Client: The target is a copper chaperone from a Saprospiraceae bacterium: MTATTEILVFKTDIGSPEAGKRLEPFLAALPAVLRWTVDCDDVDCVLRVEVSERLDPKRIIEQVAAAGFSCEELT

The starting nanobody, numbered sequentially along its chain: QVQLQESGGGLVQAGDSLRLSCAASGRTDSISLMGWFRQAPGKEREFVAGIRWSNGITHYADFVKGRFTISRDNVKNTVYLQMNSLKPEDTAVYYCAAIAIRDRGRPFEAIVYWGQGTQVTVSS

A model of the two together, with the target as the first chain:
């Protein structure tokens, strides 16, 4: 049975793919996180996180902050 | 696709050393970071150590305090975690992880792959 995935979307200040590599250990620490994308060309530097199960967006915000970036949920 | 296989876990006494191995296969050319996480019973999975594939730079969690060393063998596509001065608090399932990145197209994408885990038990 394929698990239902969800997408969480955030505004960040991640300005380049190189800067975005700093997210790697922080987001991987959340077992529900399957993959993510960062749109560095977007004025909002949108971070999309795909999760395998419901995850409180605050958990992602905390990890992105620990990596050194601003992060707020886009609704 | 990346497949990861851990080995080297076991039961040891406090103060002993163990070396964990993780062999990567499949699309290994896309790997950005490989590393180790651990999960003790009743706790959340936590980062232990990672190595950046492009330049070999290592990162360690604070609790490691110089006791663990991550390294890699480019020929075997394998990463190692040398764990010295083991404590009962180090008892956990240790997971190898690989983060693959696609830089083509926009936006860039990162995908996490996990091994099955290897048990490390440290008795006092």
């Amino acid at each position: 049975m394929t698990a239902t995935t969800e997408i969480l979307v955030f505004k960040t200040d991640i300005g380049s793919p190189e800067a975005g590599k700093r997210l790697e250990p922080f987001l991987a620490a959340l077992p529900a996180v399957l993959r993510w994308t960062v749109d560095c060309d977007d004025v909002d530097c949108v971070l999309r996180v795909e999760v395998s199960e419901r995850l409180d967006p605050k958990r992602i915000i905390e990890q992105v902050a620990a990596a050194g970036f601003s992060c707020e949920e886009l609704t | 696709q990346v497949q990861l296989q851990e080995s080297g876990g076991g039961l040891v006494q406090a103060g002993d050393s163990l070396r964990l191995s993780c062999a990567a296969s499949g699309r290994t050319d896309s790997i950005s970071l490989m590393g180790w996480f651990r999960q003790a019973p009743g706790k959340e999975r936590e980062f232990v150590a990672g190595i950046r594939w492009s330049n070999g730079i290592t990162h360690y969690a604070d609790f490691v305090k110089g006791r663990f060393t991550i390294s890699r063998d480019n020929v075997k596509n394998t990463v190692y975690l040398q764990m010295n001065s083991l404590k009962p608090e180090d008892t956990a399932v240790y997971y190898c992880a690989a983060i693959a990145i696609r830089d083509r197209g926009r936006p860039f994408e990162a995908i996490v792959y996990w091994g099955q885990g290897t048990q490390v038990t440290v008795s006092s």

Consultant: Nothing here is measured; every structure and every effect on binding is a model's prediction.

Client: The first step is I111L in CDR3, where isoleucine packs on target R35. Does the variant retain, exceed or fall short of the parent's predicted binding?

Consultant: It falls short. Leucine still touches R35, so the contacts don't explain the loss. Isoleucine's branching may better suit an extended backbone.

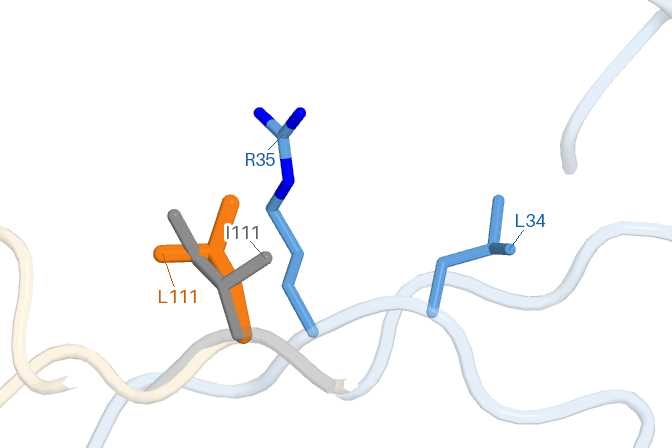
I111L beside target L34 and R35, with the old side chain gray, the new one orange and target residues blue. In every panel, a dashed line is a polar contact in that particular model; the text follows the consensus of the predictions, so the two can differ.

Client: In CDR2, R52 hydrogen-bonds to the backbone of target K21 and forms a salt bridge with E24. Is predicted binding better after R52V?

Consultant: No, it's far worse, and no reliable pose emerges. Valine is probably too short to reach the target's helix, and its side chain cannot hydrogen-bond.

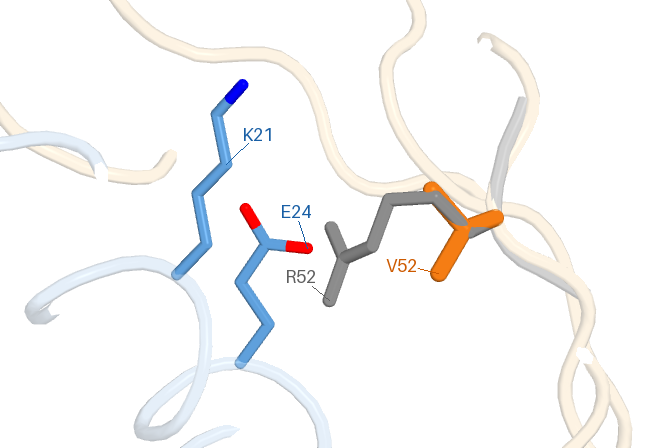
R52V laid onto the parent's pose, near target K21 and E24.

Client: Tell me whether L33F/F108Y affects binding. L33 in CDR1 packs on target E24 and P25; F108 in CDR3 touches target P17 and V38, pairing backbones with the latter.

Consultant: It doesn't appear to in the model. Both keep those contacts, and Y108 adds target G20, K21 and a hydrogen bond to E24. Binder R52 loses its salt bridge, perhaps cancelling the gains. The parent stays.

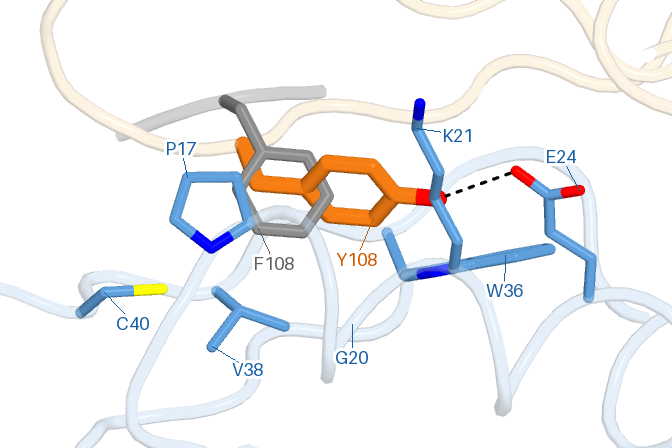
F108Y among target P17, G20, K21, E24 and V38.

Client: I99 in CDR3 rests on target E24 and W36. In the model, does I99V tighten or loosen the complex?

Consultant: Neither. Valine reaches both residues, so the extra methyl group seems dispensable. We keep isoleucine.

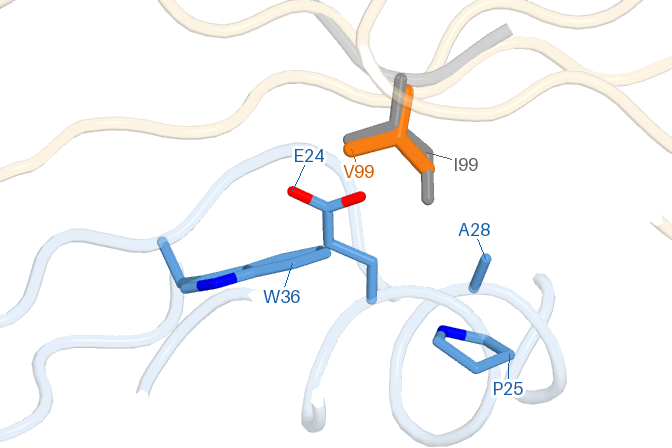
I99V near target E24, A28 and W36.

Client: V112 in CDR3 packs on target A28 and W36 and bonds to L34 backbone to backbone. How does V112F compare with the parent?

Consultant: Its predicted binding falls short. The ring adds target L27 and V33, but binder I99 loses W36, and L33 and F108 also lose contacts. The extra bulk probably displaces neighbours.

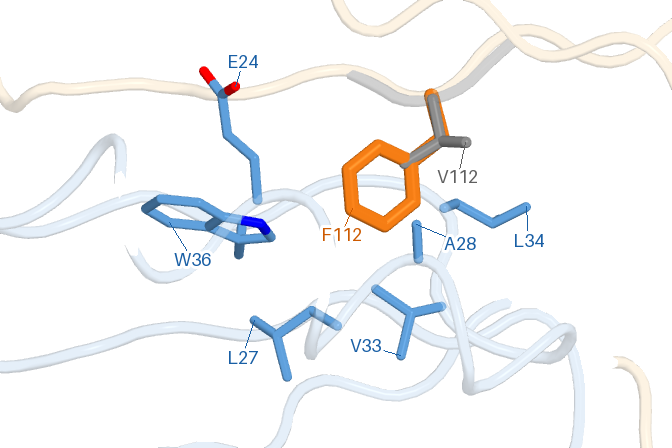
V112F among target L27, A28, V33, L34 and W36.

Client: Is binding better after R52Y/P107W/F108Y? R52 holds target K21 and E24, P107 in CDR3 lies along target T37 to D39, and F108 touches P17 and V38.

Consultant: Better, yes, in the prediction, and this becomes the parent. Y52 keeps the bond to K21's backbone and packs on target K21 and P25. Y108 hydrogen-bonds to E24, while W107 only grazes the target. Binder R106 gains a backbone bond with target C40. No single mutation can take the credit, but position 52 apparently needn't be charged.

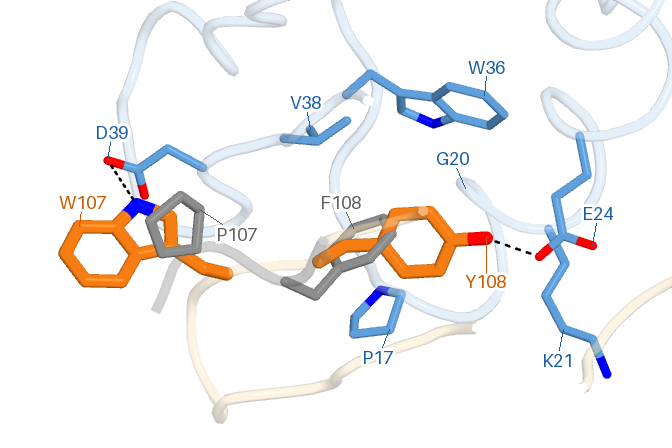
F108Y and P107W near target P17, E24, V38 and D39.

Client: I101 in CDR3 now packs on target E24. Tell me whether I101V affects binding.

Consultant: It seems to: predicted binding improves, so we carry it forward. Valine hardly touches E24, and no new contact explains the gain. It may relieve crowding.

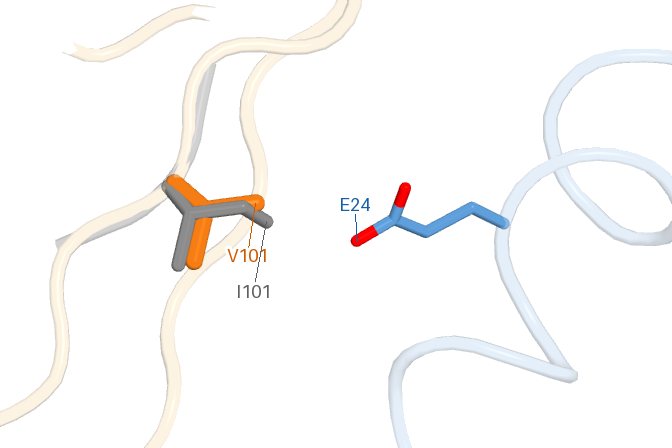
I101V beside target E24.

Client: R106 in CDR3 bonds with the backbone at target G15 and C40 and forms a salt bridge with D41. V112 contacts target L34 and W36. Does R106I/V112D tighten or loosen the modelled complex?

Consultant: It loosens it greatly, leaving no trustworthy pose. Isoleucine cannot form the salt bridge, and aspartate would put a charge against hydrophobic W36. Either could be responsible.

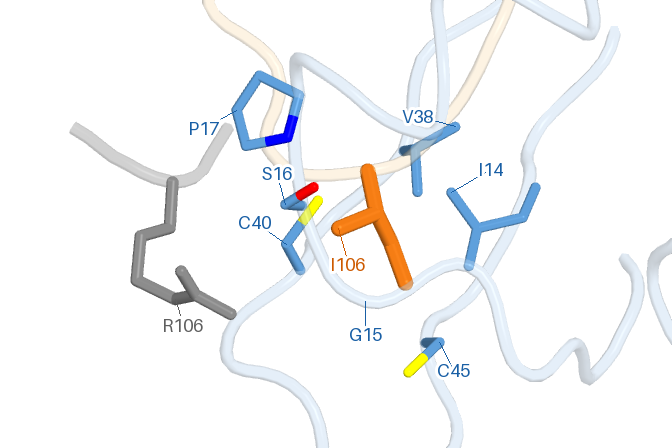
R106I laid onto the parent's pose, near target G15, P17 and C40.

Client: I57 in CDR2 has no steady target contact, and D103 in CDR3 touches target P17. Does I57S/D103I retain, exceed or fall short of the parent's binding?

Consultant: It is predicted to retain it, and the parent stands. S57 makes no lasting contact either, and I103 still touches P17. Both positions seem tolerant.

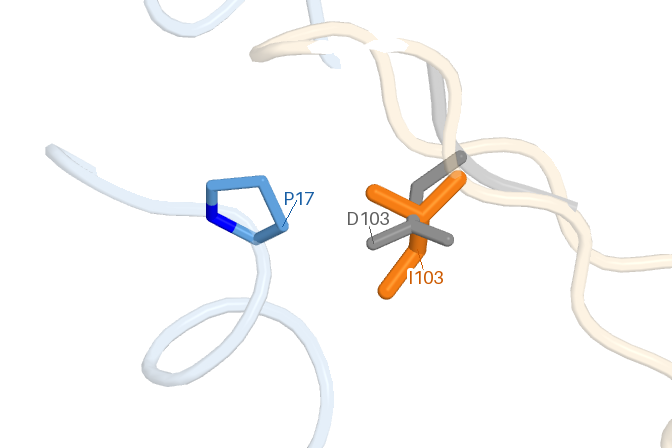
D103I beside target P17.

Client: Y52 bonds to target K21's backbone, and Y108 contacts target P17, G20, E24 and V38. Is predicted binding better after Y52D/Y108Q?

Consultant: No, it's worse. D52 forms a salt bridge with K21, but Q108 keeps only P17 and the V38 backbone bond. The new charge pair apparently cannot make up for removing two rings.

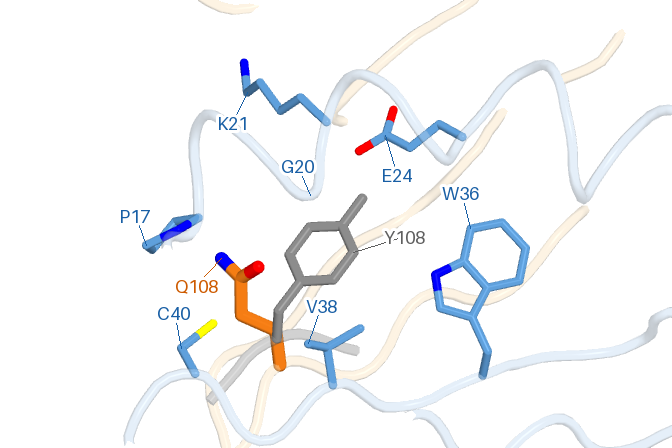
Y108Q among target P17, G20, E24 and V38.

Client: In CDR1, S32 hydrogen-bonds to target E24, and L33 now only brushes E24 and P25. Tell me whether S32D/L33F affects binding.

Consultant: It seems to: modelled binding improves, giving a new parent. F33 packs on both residues, plausibly filling space that leucine left. D32 touches E24 despite their like charges, so its contacts offer no clear reason for a gain. The two contributions can't be separated.

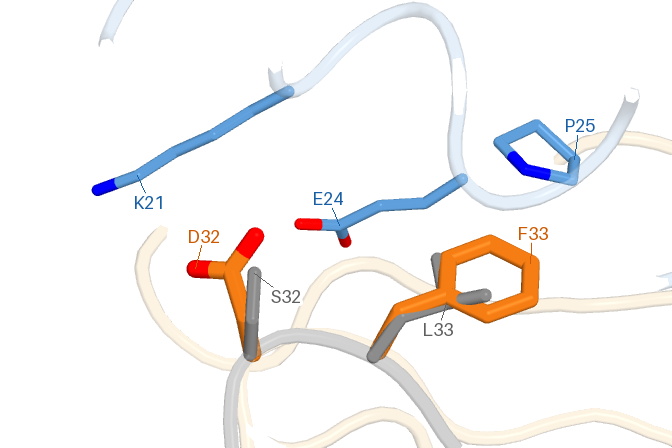
S32D and L33F near target K21, E24 and P25.

Client: With F33 on target E24 and P25, and Y52 bonded to target K21, does F33I/Y52D tighten or loosen the modelled complex?

Consultant: It loosens it greatly. I33 loses P25, while D52 again pairs with K21. Both variants carrying D52 fare worse, though each also removes a second ring, so aspartate alone can't be blamed.

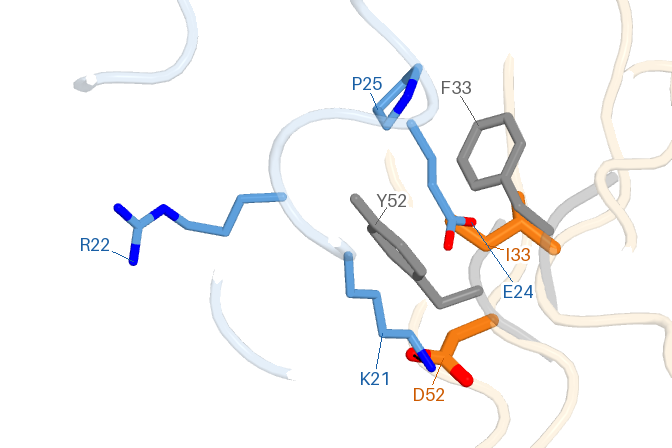
F33I and Y52D near target K21, E24 and P25.

Client: F33 covers target E24 and P25, while Y108 packs on target P17, G20, K21 and V38. Where does F33Y/Y108F stand against the parent?

Consultant: It retains the predicted binding, so the parent stays. Y33 makes the same contacts, and F108 trades target K21 for C40. The rings seem to matter more than the hydroxyls.

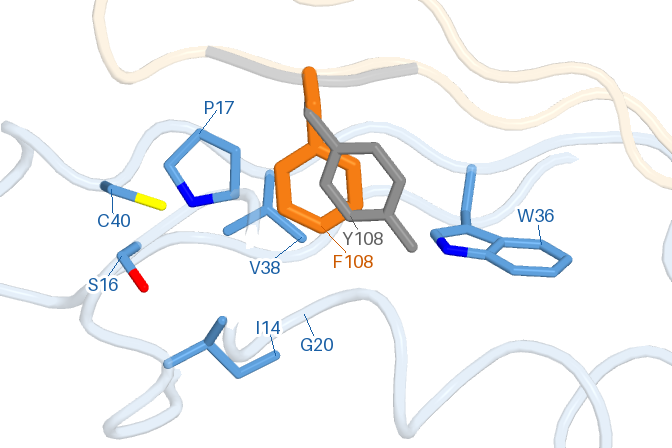
Y108F among target P17, G20, V38 and C40.

Client: V112 still contacts target L34 and W36. Is predicted binding better after V112F in this parent?

Consultant: No, it's far worse. The ring again reaches target L27 and V33 while binder I99 loses W36, and binder F33 comes off E24. The repeat suggests there is too little room here.

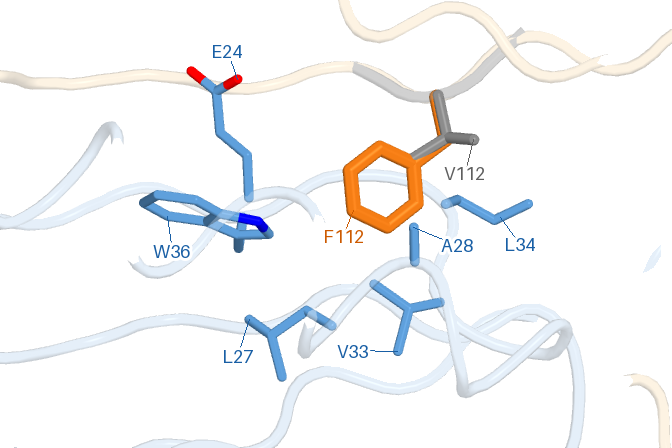
V112F among target L27, A28, V33 and W36.

Client: I99 packs on target E24 and W36. Tell me whether I99R affects binding.

Consultant: It seems to: predicted binding weakens sharply, with no dependable pose. Arginine might look like a partner for E24, but a long, charged side chain probably cannot fit where isoleucine and valine do.

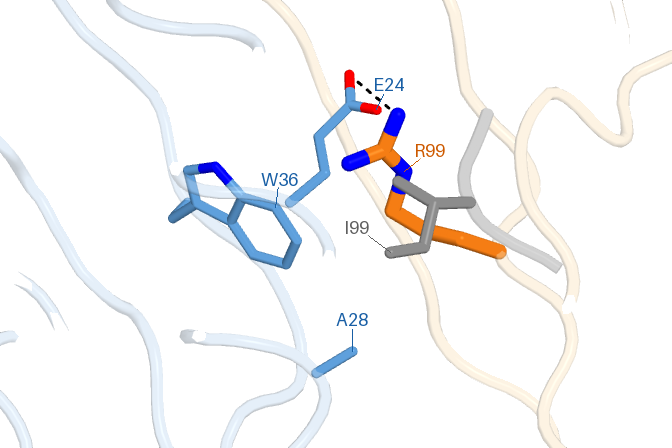
I99R near target E24, A28 and W36.

Client: A110 in CDR3 packs on target W36 and bonds to its backbone. In the model, does A110W tighten or loosen the complex?

Consultant: Neither, so alanine stays. Tryptophan adds target G20, K21, V38 and a hydrogen bond to E24, but binder R106 loses target C40 and binder Y108 loses G20. The gains and losses probably balance.

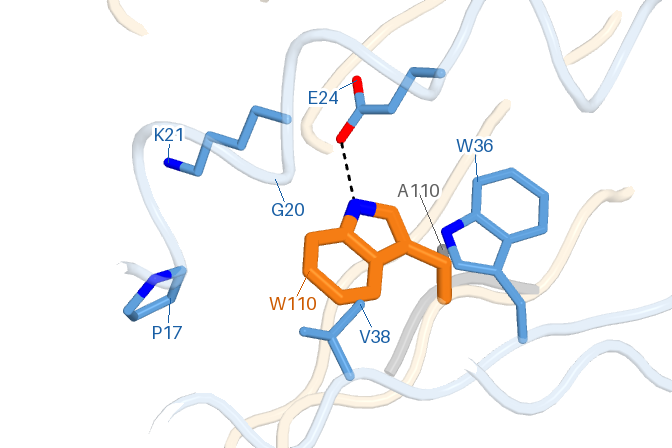
A110W among target G20, K21, E24, W36 and V38.

Client: Which design is best overall?

Consultant: The one carrying S32D/L33F/R52Y/I101V/P107W/F108Y, predicted to bind far better than the start: QVQLQESGGGLVQAGDSLRLSCAASGRTDSIDFMGWFRQAPGKEREFVAGIYWSNGITHYADFVKGRFTISRDNVKNTVYLQMNSLKPEDTAVYYCAAIAVRDRGRWYEAIVYWGQGTQVTVSS

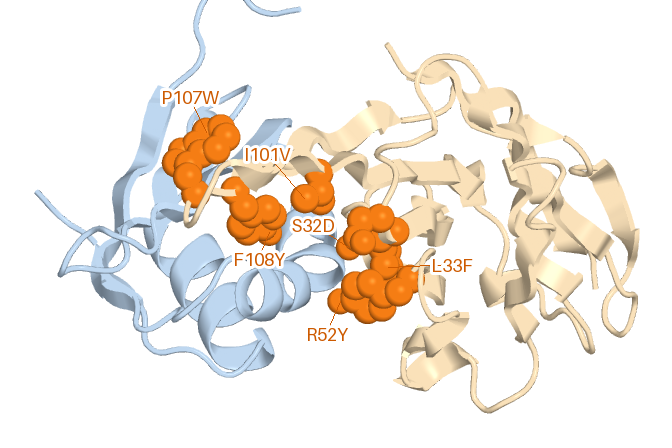
The final complex, target pale blue and binder pale orange, with changed side chains as orange spheres.

Client: What does this target want from a binder?

Consultant: The predictions favor a CDR3 running along the target's strand, with binder 108, 110 and 112 bonding to the backbone of target V38, W36 and L34. Salt bridges flank it, from binder R106 to target D41 and binder E109 to target R35. Framework F37, E44 and R45 add contacts, though their importance is untested.

Against the target's helix, they favor phenylalanine or tyrosine at binder 33 and 108, and a long hydrogen-bond donor, such as tyrosine, at 52. Compact, branched hydrophobic residues suit binder 99 and 112 around target W36, with valine preferred at 101 and isoleucine at 111.

They argue against a ring at 112, arginine at 99, short side chains at 52 and, less certainly, a charge at 112 or losing R106. Extra contacts bring no predicted gain when they cost neighbouring residues theirs.